# A nanobody against a Kribbella recombinase family protein

Target, a recombinase family protein from Kribbella: MKLVHGDIMEIREKQKPYVAVYIRELPMMSASDFRRARDGLIRFGQSRGLKVDDIFEEKLESVPDAFTQMIAKLQAVKGNVLIIPGVHHLTGLGNHPMEVLAAFHSYGIEILIAGHVE

Starting nanobody, numbered sequentially along the chain: QVQLQESGGGLVQAGGSLRLSCAASGSTSGIGMMGWYRQAPGKQRELVAVILGSVTFYADSVKGRFTISRDNAKNTVYLQMDSLRPEDTAVYYCNAGQKPGGSGQYWGQGTQVTVSS

In silico complex, binder last:
Amino acid sequence: MKLVHGDIMEIREKQKPYVAVYIRELPMMSASDFRRARDGLIRFGQSRGLKVDDIFEEKLESVPDAFTQMIAKLQAVKGNVLIIPGVHHLTGLGNHPMEVLAAFHSYGIEILIAGHVE
Amino acid sequence: QVQLQESGGGLVQAGGSLRLSCAASGSTSGIGMMGWYRQAPGKQRELVAVILGSVTFYADSVKGRFTISRDNAKNTVYLQMDSLRPEDTAVYYCNAGQKPGGSGQYWGQGTQVTVSS
Repeated sequence: MKLVHGDIMEIREKQKPYVAVYIRELPMMSASDFRRARDGLIRFGQSRGLKVDDIFEEKLESVPDAFTQMIAKLQAVKGNVLIIPGVHHLTGLGNHPMEVLAAFHSYGIEILIAGHVE
Repeated sequence: QVQLQESGGGLVQAGGSLRLSCAASGSTSGIGMMGWYRQAPGKQRELVAVILGSVTFYADSVKGRFTISRDNAKNTVYLQMDSLRPEDTAVYYCNAGQKPGGSGQYWGQGTQVTVSS
């Protein structure tokens, strides 16, 4: 029986990461711009072999509702990957964005920055 | 294995203050993220505050009134609750999330906070 040596190790090695997207509605962004950016983040993940599990969309009038829901989920799961369009989406949340990135990294959250979306 | 023990709940008049404590014991070296959630009657459990390293996050409904802090030497997290309102009435739960390679997250049994008008 190879279950203990092979199957357990394969299960651990094959554990799918939880992949979240966080994207913030910006004042000058049209609805079509927002959808294009969101879809671009999904494609960005796919190009890296990642399937996006949850998308957290932050509306202007409800900040930081989506962010706090994301934090609750990230606290509950393991093997986390977080995809964001750019560091500026982490501003105005009470901490300097670079400190947020460092804290997430130290917790074991891999942060992927997709870059500018036109 | 990690065990979480909350204390500090109770009955307080609106406008008053309470300080909650959550002491972690057991295999605590892998705990990276700690926080407080609350559940009011008939509502879903919601995040109140989280601390991860030096970074803190708060629900909008408590921002400016509640302060989370952590004493790493004691493996204890605190929630200072000021300017309490009747809508803050809930069971408050401590939560701890482990870094990669750990067994996930842990919950305390909860402590009741009741704010009378």

All structures and binding outcomes here are computed predictions, not measurements.

## CDR2 and CDR3 side chains

The first variant has valine in place of binder Leu52, a CDR2 residue resting against target Ala103, Phe104 and Tyr107. What follows for predicted binding is impairment relative to the parent, the best design so far, so leucine stays. Valine reaches only Ala103, probably being too short to meet the two aromatic rings.

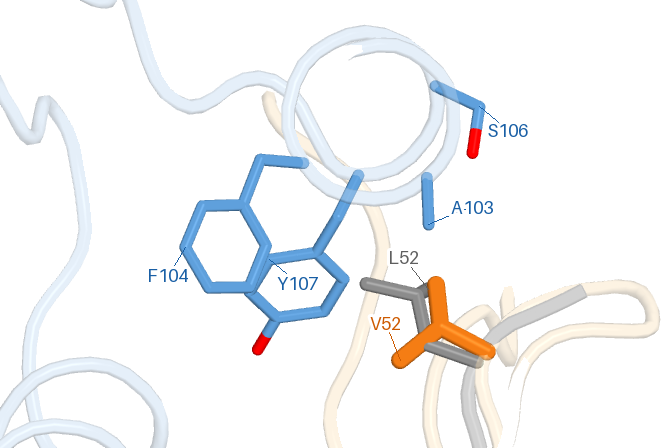
Valine in place of binder Leu52 near target Ala103, Phe104 and Tyr107, with the old side chain gray, the new one orange and target residues blue. These views use one predicted model apiece and draw its polar contacts as dashes; only those that persist from model to model count as bonds in the text.

Next comes tryptophan in place of binder Phe57, which contacts target Phe67, Ile71, Val100 and Phe104 from CDR2. I'd call this a heavy loser for predicted binding. No reliable binding arrangement emerges, perhaps because the double ring is too large for this hydrophobic patch.

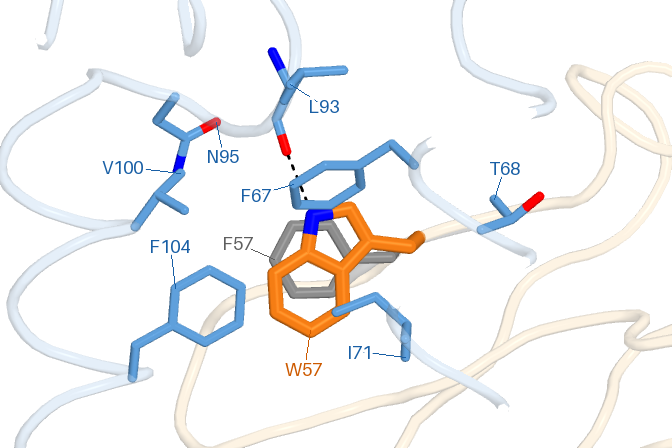
Tryptophan in place of binder Phe57, with target Phe67, Ile71, Val100 and Phe104.

In CDR3, tryptophan goes in place of binder Gly104, which only grazes target Lys78. The modelled variant looks like neither a better nor a worse binder than the parent, and is not kept. The ring lies against Lys78 and binder Gln105 gains contact with target Gln75, but binder Pro100 loses target Gly108, so the changes may cancel.

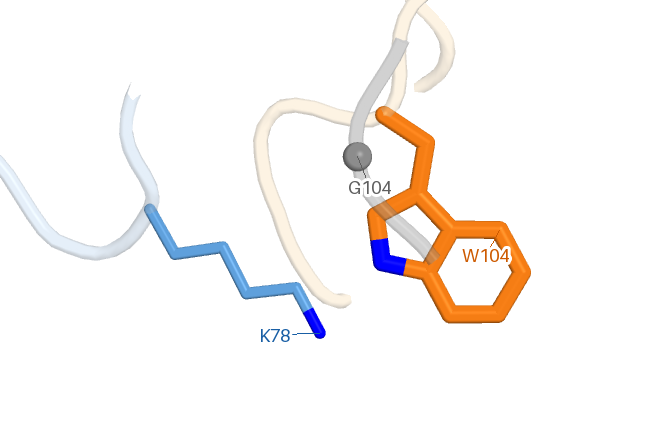
Tryptophan in place of binder Gly104, beside target Lys78.

Isoleucine in place of binder Tyr58 alters a CDR2 residue in marginal contact with target Pro64 and Thr68. The predicted interface is plausibly less stable, and tyrosine stays. Isoleucine makes the same faint contacts, which leaves the loss unexplained.

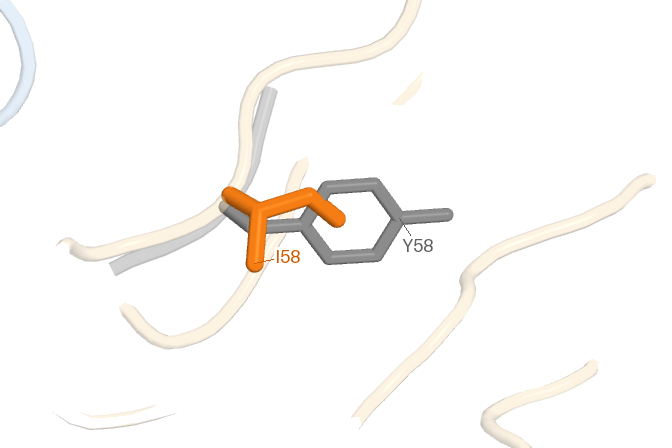
Isoleucine in place of binder Tyr58, with no target residue close enough to draw.

Asparagine in place of binder Phe57 removes the ring that meets target Phe67, Ile71, Val100 and Phe104. Judged against the parent, the predicted hold is far looser. The binder cannot be placed with confidence, probably because a polar amide gives up water here without finding hydrogen-bond partners.

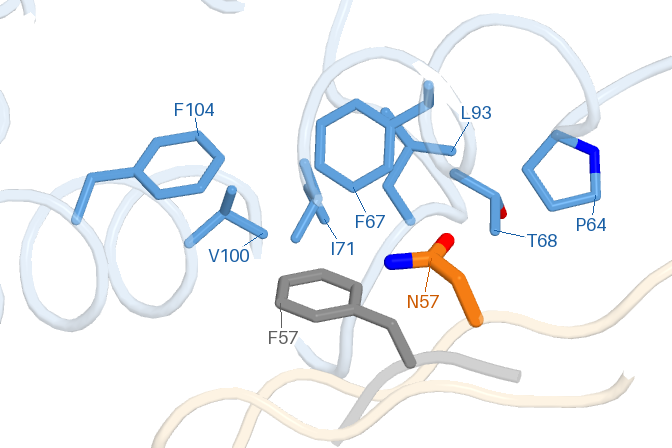
Asparagine in place of binder Phe57, with target Phe67, Ile71, Val100 and Phe104.

The binder is next changed by tyrosine in place of Pro100, which sits against target Tyr107 and Gly108. Severe impairment of predicted binding follows. The complex is left uncertain; CDR3 may need proline's rigid backbone, or may lack room for tyrosine.

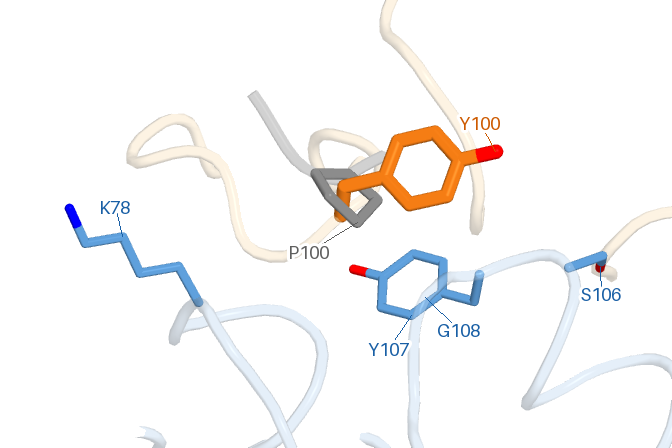
Tyrosine in place of binder Pro100, near target Tyr107 and Gly108.

## Around the target's helices

Lysine in place of binder Gly35 adds a side chain in CDR1, where glycine scarcely reaches target Gln75. I'd call it a loser for predicted binding, by a wide margin. No dependable docking results, suggesting that a long, charged side chain does not fit here.

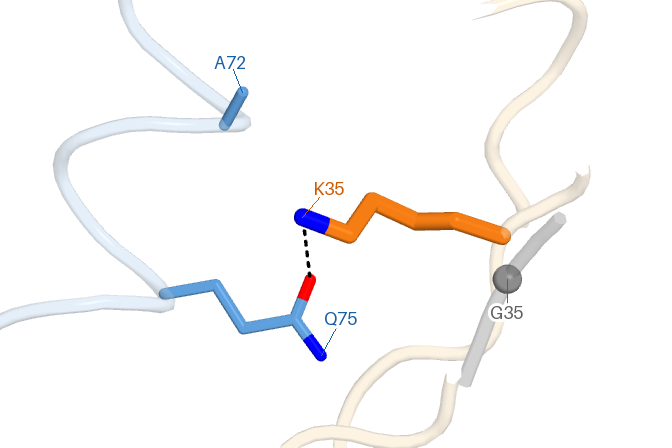
Lysine in place of binder Gly35, near target Ala72 and Gln75.

Isoleucine goes in place of binder Phe57, against target Phe67, Ile71, Val100 and Phe104. In the prediction this variant looks like a better binder, and it becomes the parent. Isoleucine keeps only Phe67 and Ile71. Binder Lys63 gains a hydrogen bond to the backbone of target Val63, while binder Asp60 leaves target Pro64. Binder Gln105 shifts from target Ala76 to Gln75, bonding to its backbone. Given the tryptophan and asparagine results, a compact hydrophobic residue may let the whole binder settle better.

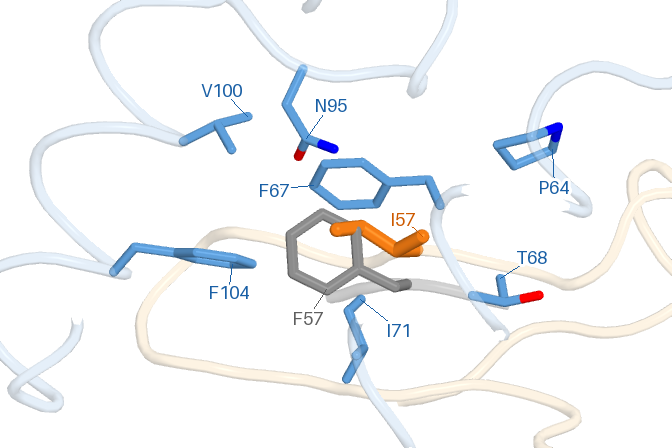
Isoleucine in place of binder Phe57, with target Phe67, Ile71, Val100 and Phe104.

Arginine in place of binder Gly101 alters a CDR3 residue that hydrogen-bonds to target Tyr107, backbone to backbone. The interface is predicted to be much less stable, so glycine stays. Arginine finds no lasting contact, and the bond from binder Lys63 to target Val63 also goes. The backbone pairing may depend on a shape that glycine adopts easily.

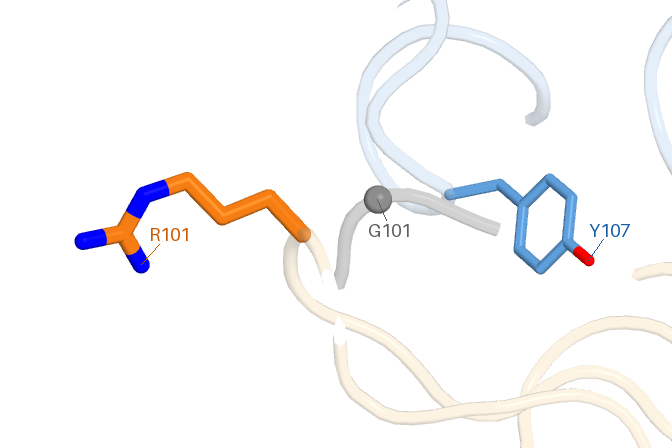
Arginine in place of binder Gly101, beside target Tyr107.

Proline goes in place of binder Ser54, which brushes target Asn95. The computed hold is far looser than the parent's. No convincing complex forms, possibly because proline, with its restricted backbone and missing amide hydrogen, distorts the CDR2 turn.

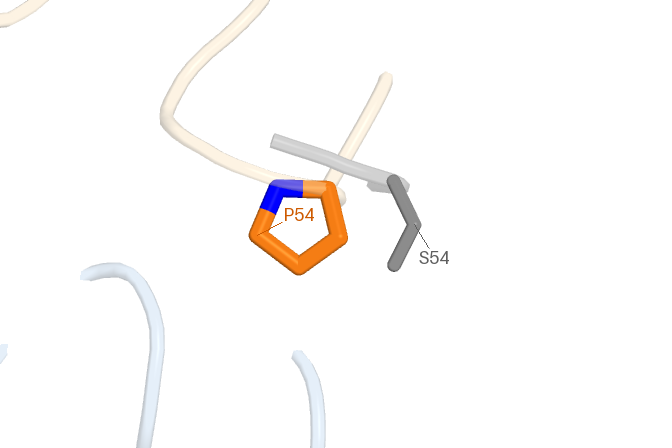
Proline in place of binder Ser54, with no target residue close enough to draw.

The next mutation is tryptophan in place of binder Leu52, the partner of target Ala103, Phe104 and Tyr107. The predicted consequence is a large impairment. Tryptophan keeps those partners and adds target Ile71, but binder Ile57 loses Ile71 and binder Lys63 loses its bond to target Val63. The ring seems to crowd its neighbor; with valine also worse, leucine appears well sized.

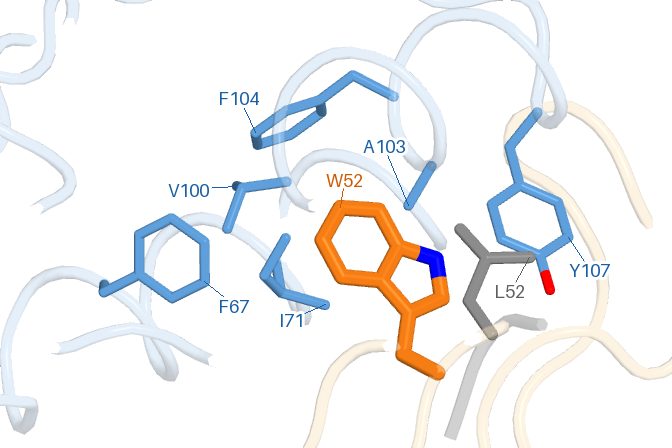
Tryptophan in place of binder Leu52, with target Ile71, Ala103, Phe104 and Tyr107.

Serine in place of binder Gln105 shortens a CDR3 residue that lies against target Gln75 and hydrogen-bonds to its backbone. I'd call this a major loser for modelled binding. The binder's position becomes uncertain, perhaps because serine cannot reach that backbone.

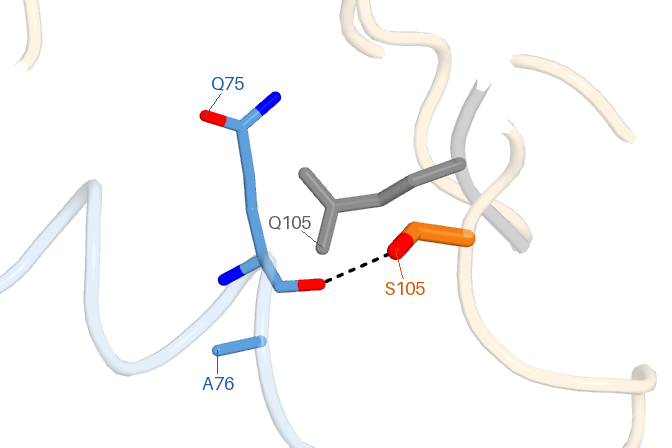
Serine in place of binder Gln105, near target Gln75 and Ala76.

Asparagine in place of binder Gln105 changes the same contact with target Gln75. This variant looks like a better binder in the prediction and is carried forward. Asparagine keeps the backbone bond without the packing, while binder Tyr37 loses its hydrogen bond to Gln75. An amide one carbon shorter may span the gap with less flexibility to lose, where serine falls short.

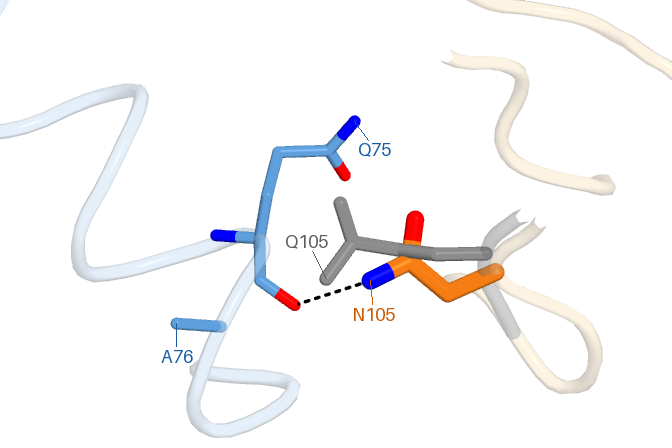
Asparagine in place of binder Gln105, near target Gln75 and Ala76.

## The CDR2 turn and the CDR3 loop

Phenylalanine goes in place of binder Val55, which nestles among target Asn95, Glu99, Val100 and Ala103. The modelled interface is plausibly far less stable, and valine stays. No trustworthy arrangement is found, suggesting too little space for a ring.

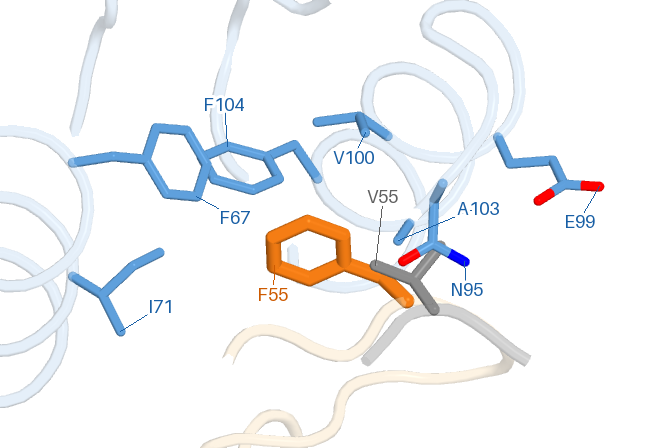
Phenylalanine in place of binder Val55, with target Asn95, Glu99, Val100 and Ala103.

Glycine in place of binder Ser103 trims a residue that hardly meets target Lys78. Judged against the parent, the predicted hold is firmer, and the mutation is kept. The glycine backbone hydrogen-bonds to Lys78, and binder Pro100 gains contact with target Asn80. Extra backbone freedom probably lets CDR3 fit this target loop more closely.

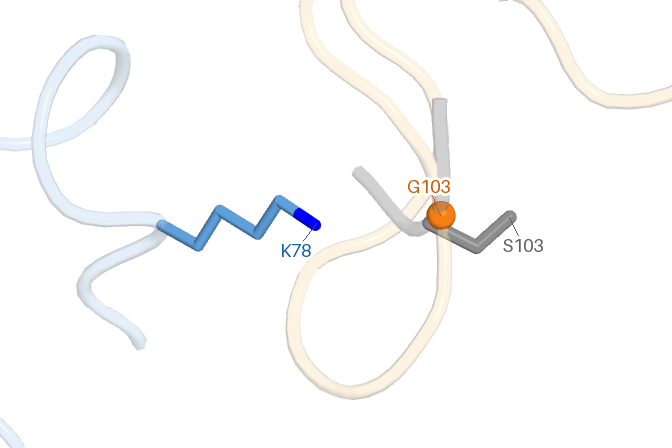
Glycine in place of binder Ser103, beside target Lys78.

The binder is changed by arginine in place of Lys99, which leans on target Tyr107. Predicted binding shows essentially no net effect, so lysine stays. Arginine contacts target Lys78 and Tyr107 and bonds to the backbones of target Leu74 and Gly79, while binder Val50 meets target Ile71. Binder Gln98 loses its backbone bond to Tyr107, which may offset these gains.

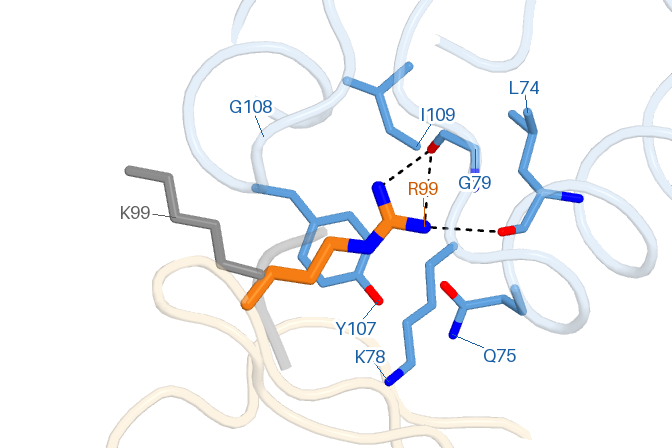
Arginine in place of binder Lys99, with target Leu74, Lys78, Gly79 and Tyr107.

Asparagine in place of binder Val55 puts an amide where valine meets target Asn95, Glu99, Val100 and Ala103. I'd call it a substantial loser for expected binding. The complex is poorly defined. Together with the phenylalanine result, this suggests the site needs something both small and nonpolar.

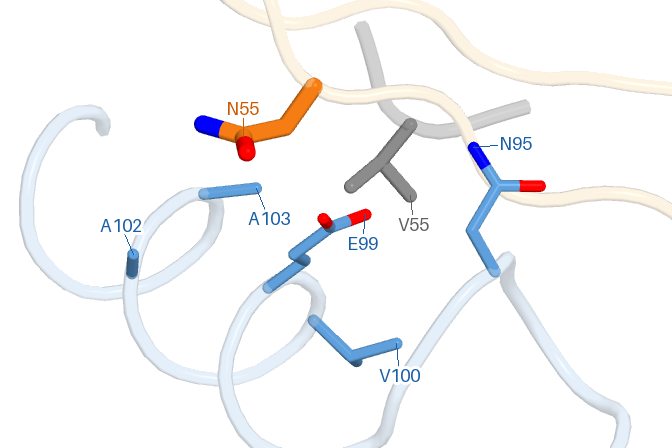
Asparagine in place of binder Val55, with target Asn95, Glu99, Val100 and Ala103.

Lysine goes in place of binder Gly97, which lightly touches target Gln75 and Tyr107. The modelled variant looks like a much worse binder than the parent and is dropped. Lysine presses against both and bonds to the backbones of target Leu74 and Gln75. Binder Val50 gains target Ile71, while binder Pro100 loses target Asn80. These contacts do not explain so large a loss, though burying a charge may be costly.

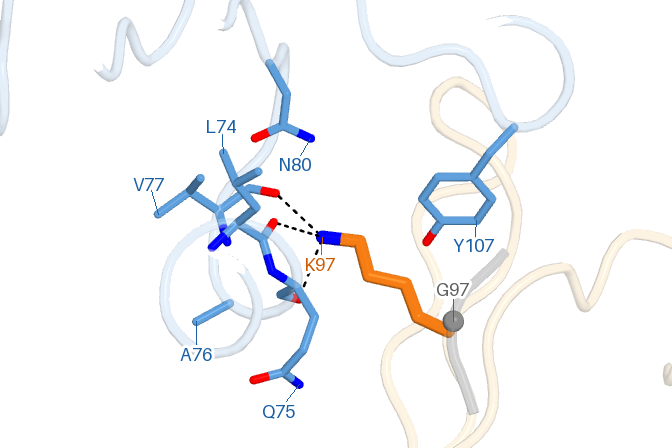
Lysine in place of binder Gly97, with target Leu74, Gln75, Asn80 and Tyr107.

## The whole interface

The best design carries isoleucine in place of Phe57, glycine in place of Ser103 and asparagine in place of Gln105. It is predicted to bind far better than the starting nanobody, with a confidently modelled interface.

Final sequence: QVQLQESGGGLVQAGGSLRLSCAASGSTSGIGMMGWYRQAPGKQRELVAVILGSVTIYADSVKGRFTISRDNAKNTVYLQMDSLRPEDTAVYYCNAGQKPGGGGNYWGQGTQVTVSS

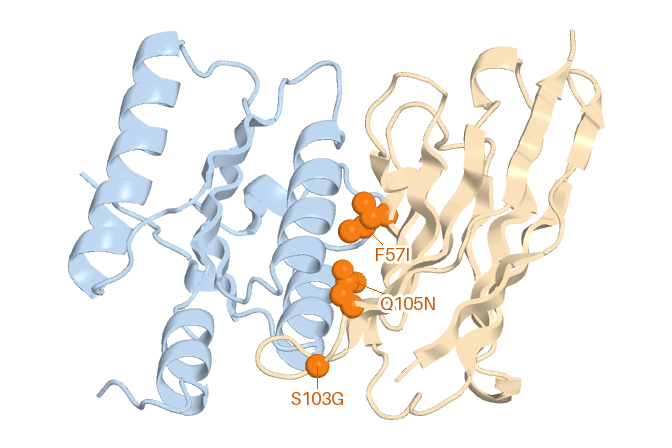
The final complex, with the target pale blue, the binder pale orange and the side chains that differ from the start as orange spheres.

The predictions favor closely sized aliphatic side chains in CDR2: binder Leu52 against target Ala103, Phe104 and Tyr107, binder Val55 against target Val100 and Ala103, and binder Ile57 against target Phe67. Binder Met33, Tyr37 and Leu47 add packing, and binder Lys63 and Asn95 add hydrogen bonds, though none of these was varied.

In CDR3, they favor binder Pro100 against target Asn80, Tyr107 and Gly108, glycine at binder positions 101 and 103, and a short amide at binder position 105 to reach the backbone of target Gln75.

On the binder, they argue against tryptophan at 52 or 57, valine at 52, phenylalanine at 55, asparagine at 55 or 57, proline at 54, isoleucine at 58, serine at 105, and lysine in place of Gly35 or Gly97. Fit appears to matter more than added contacts, since the larger side chains that reach more of the target bring no predicted gain.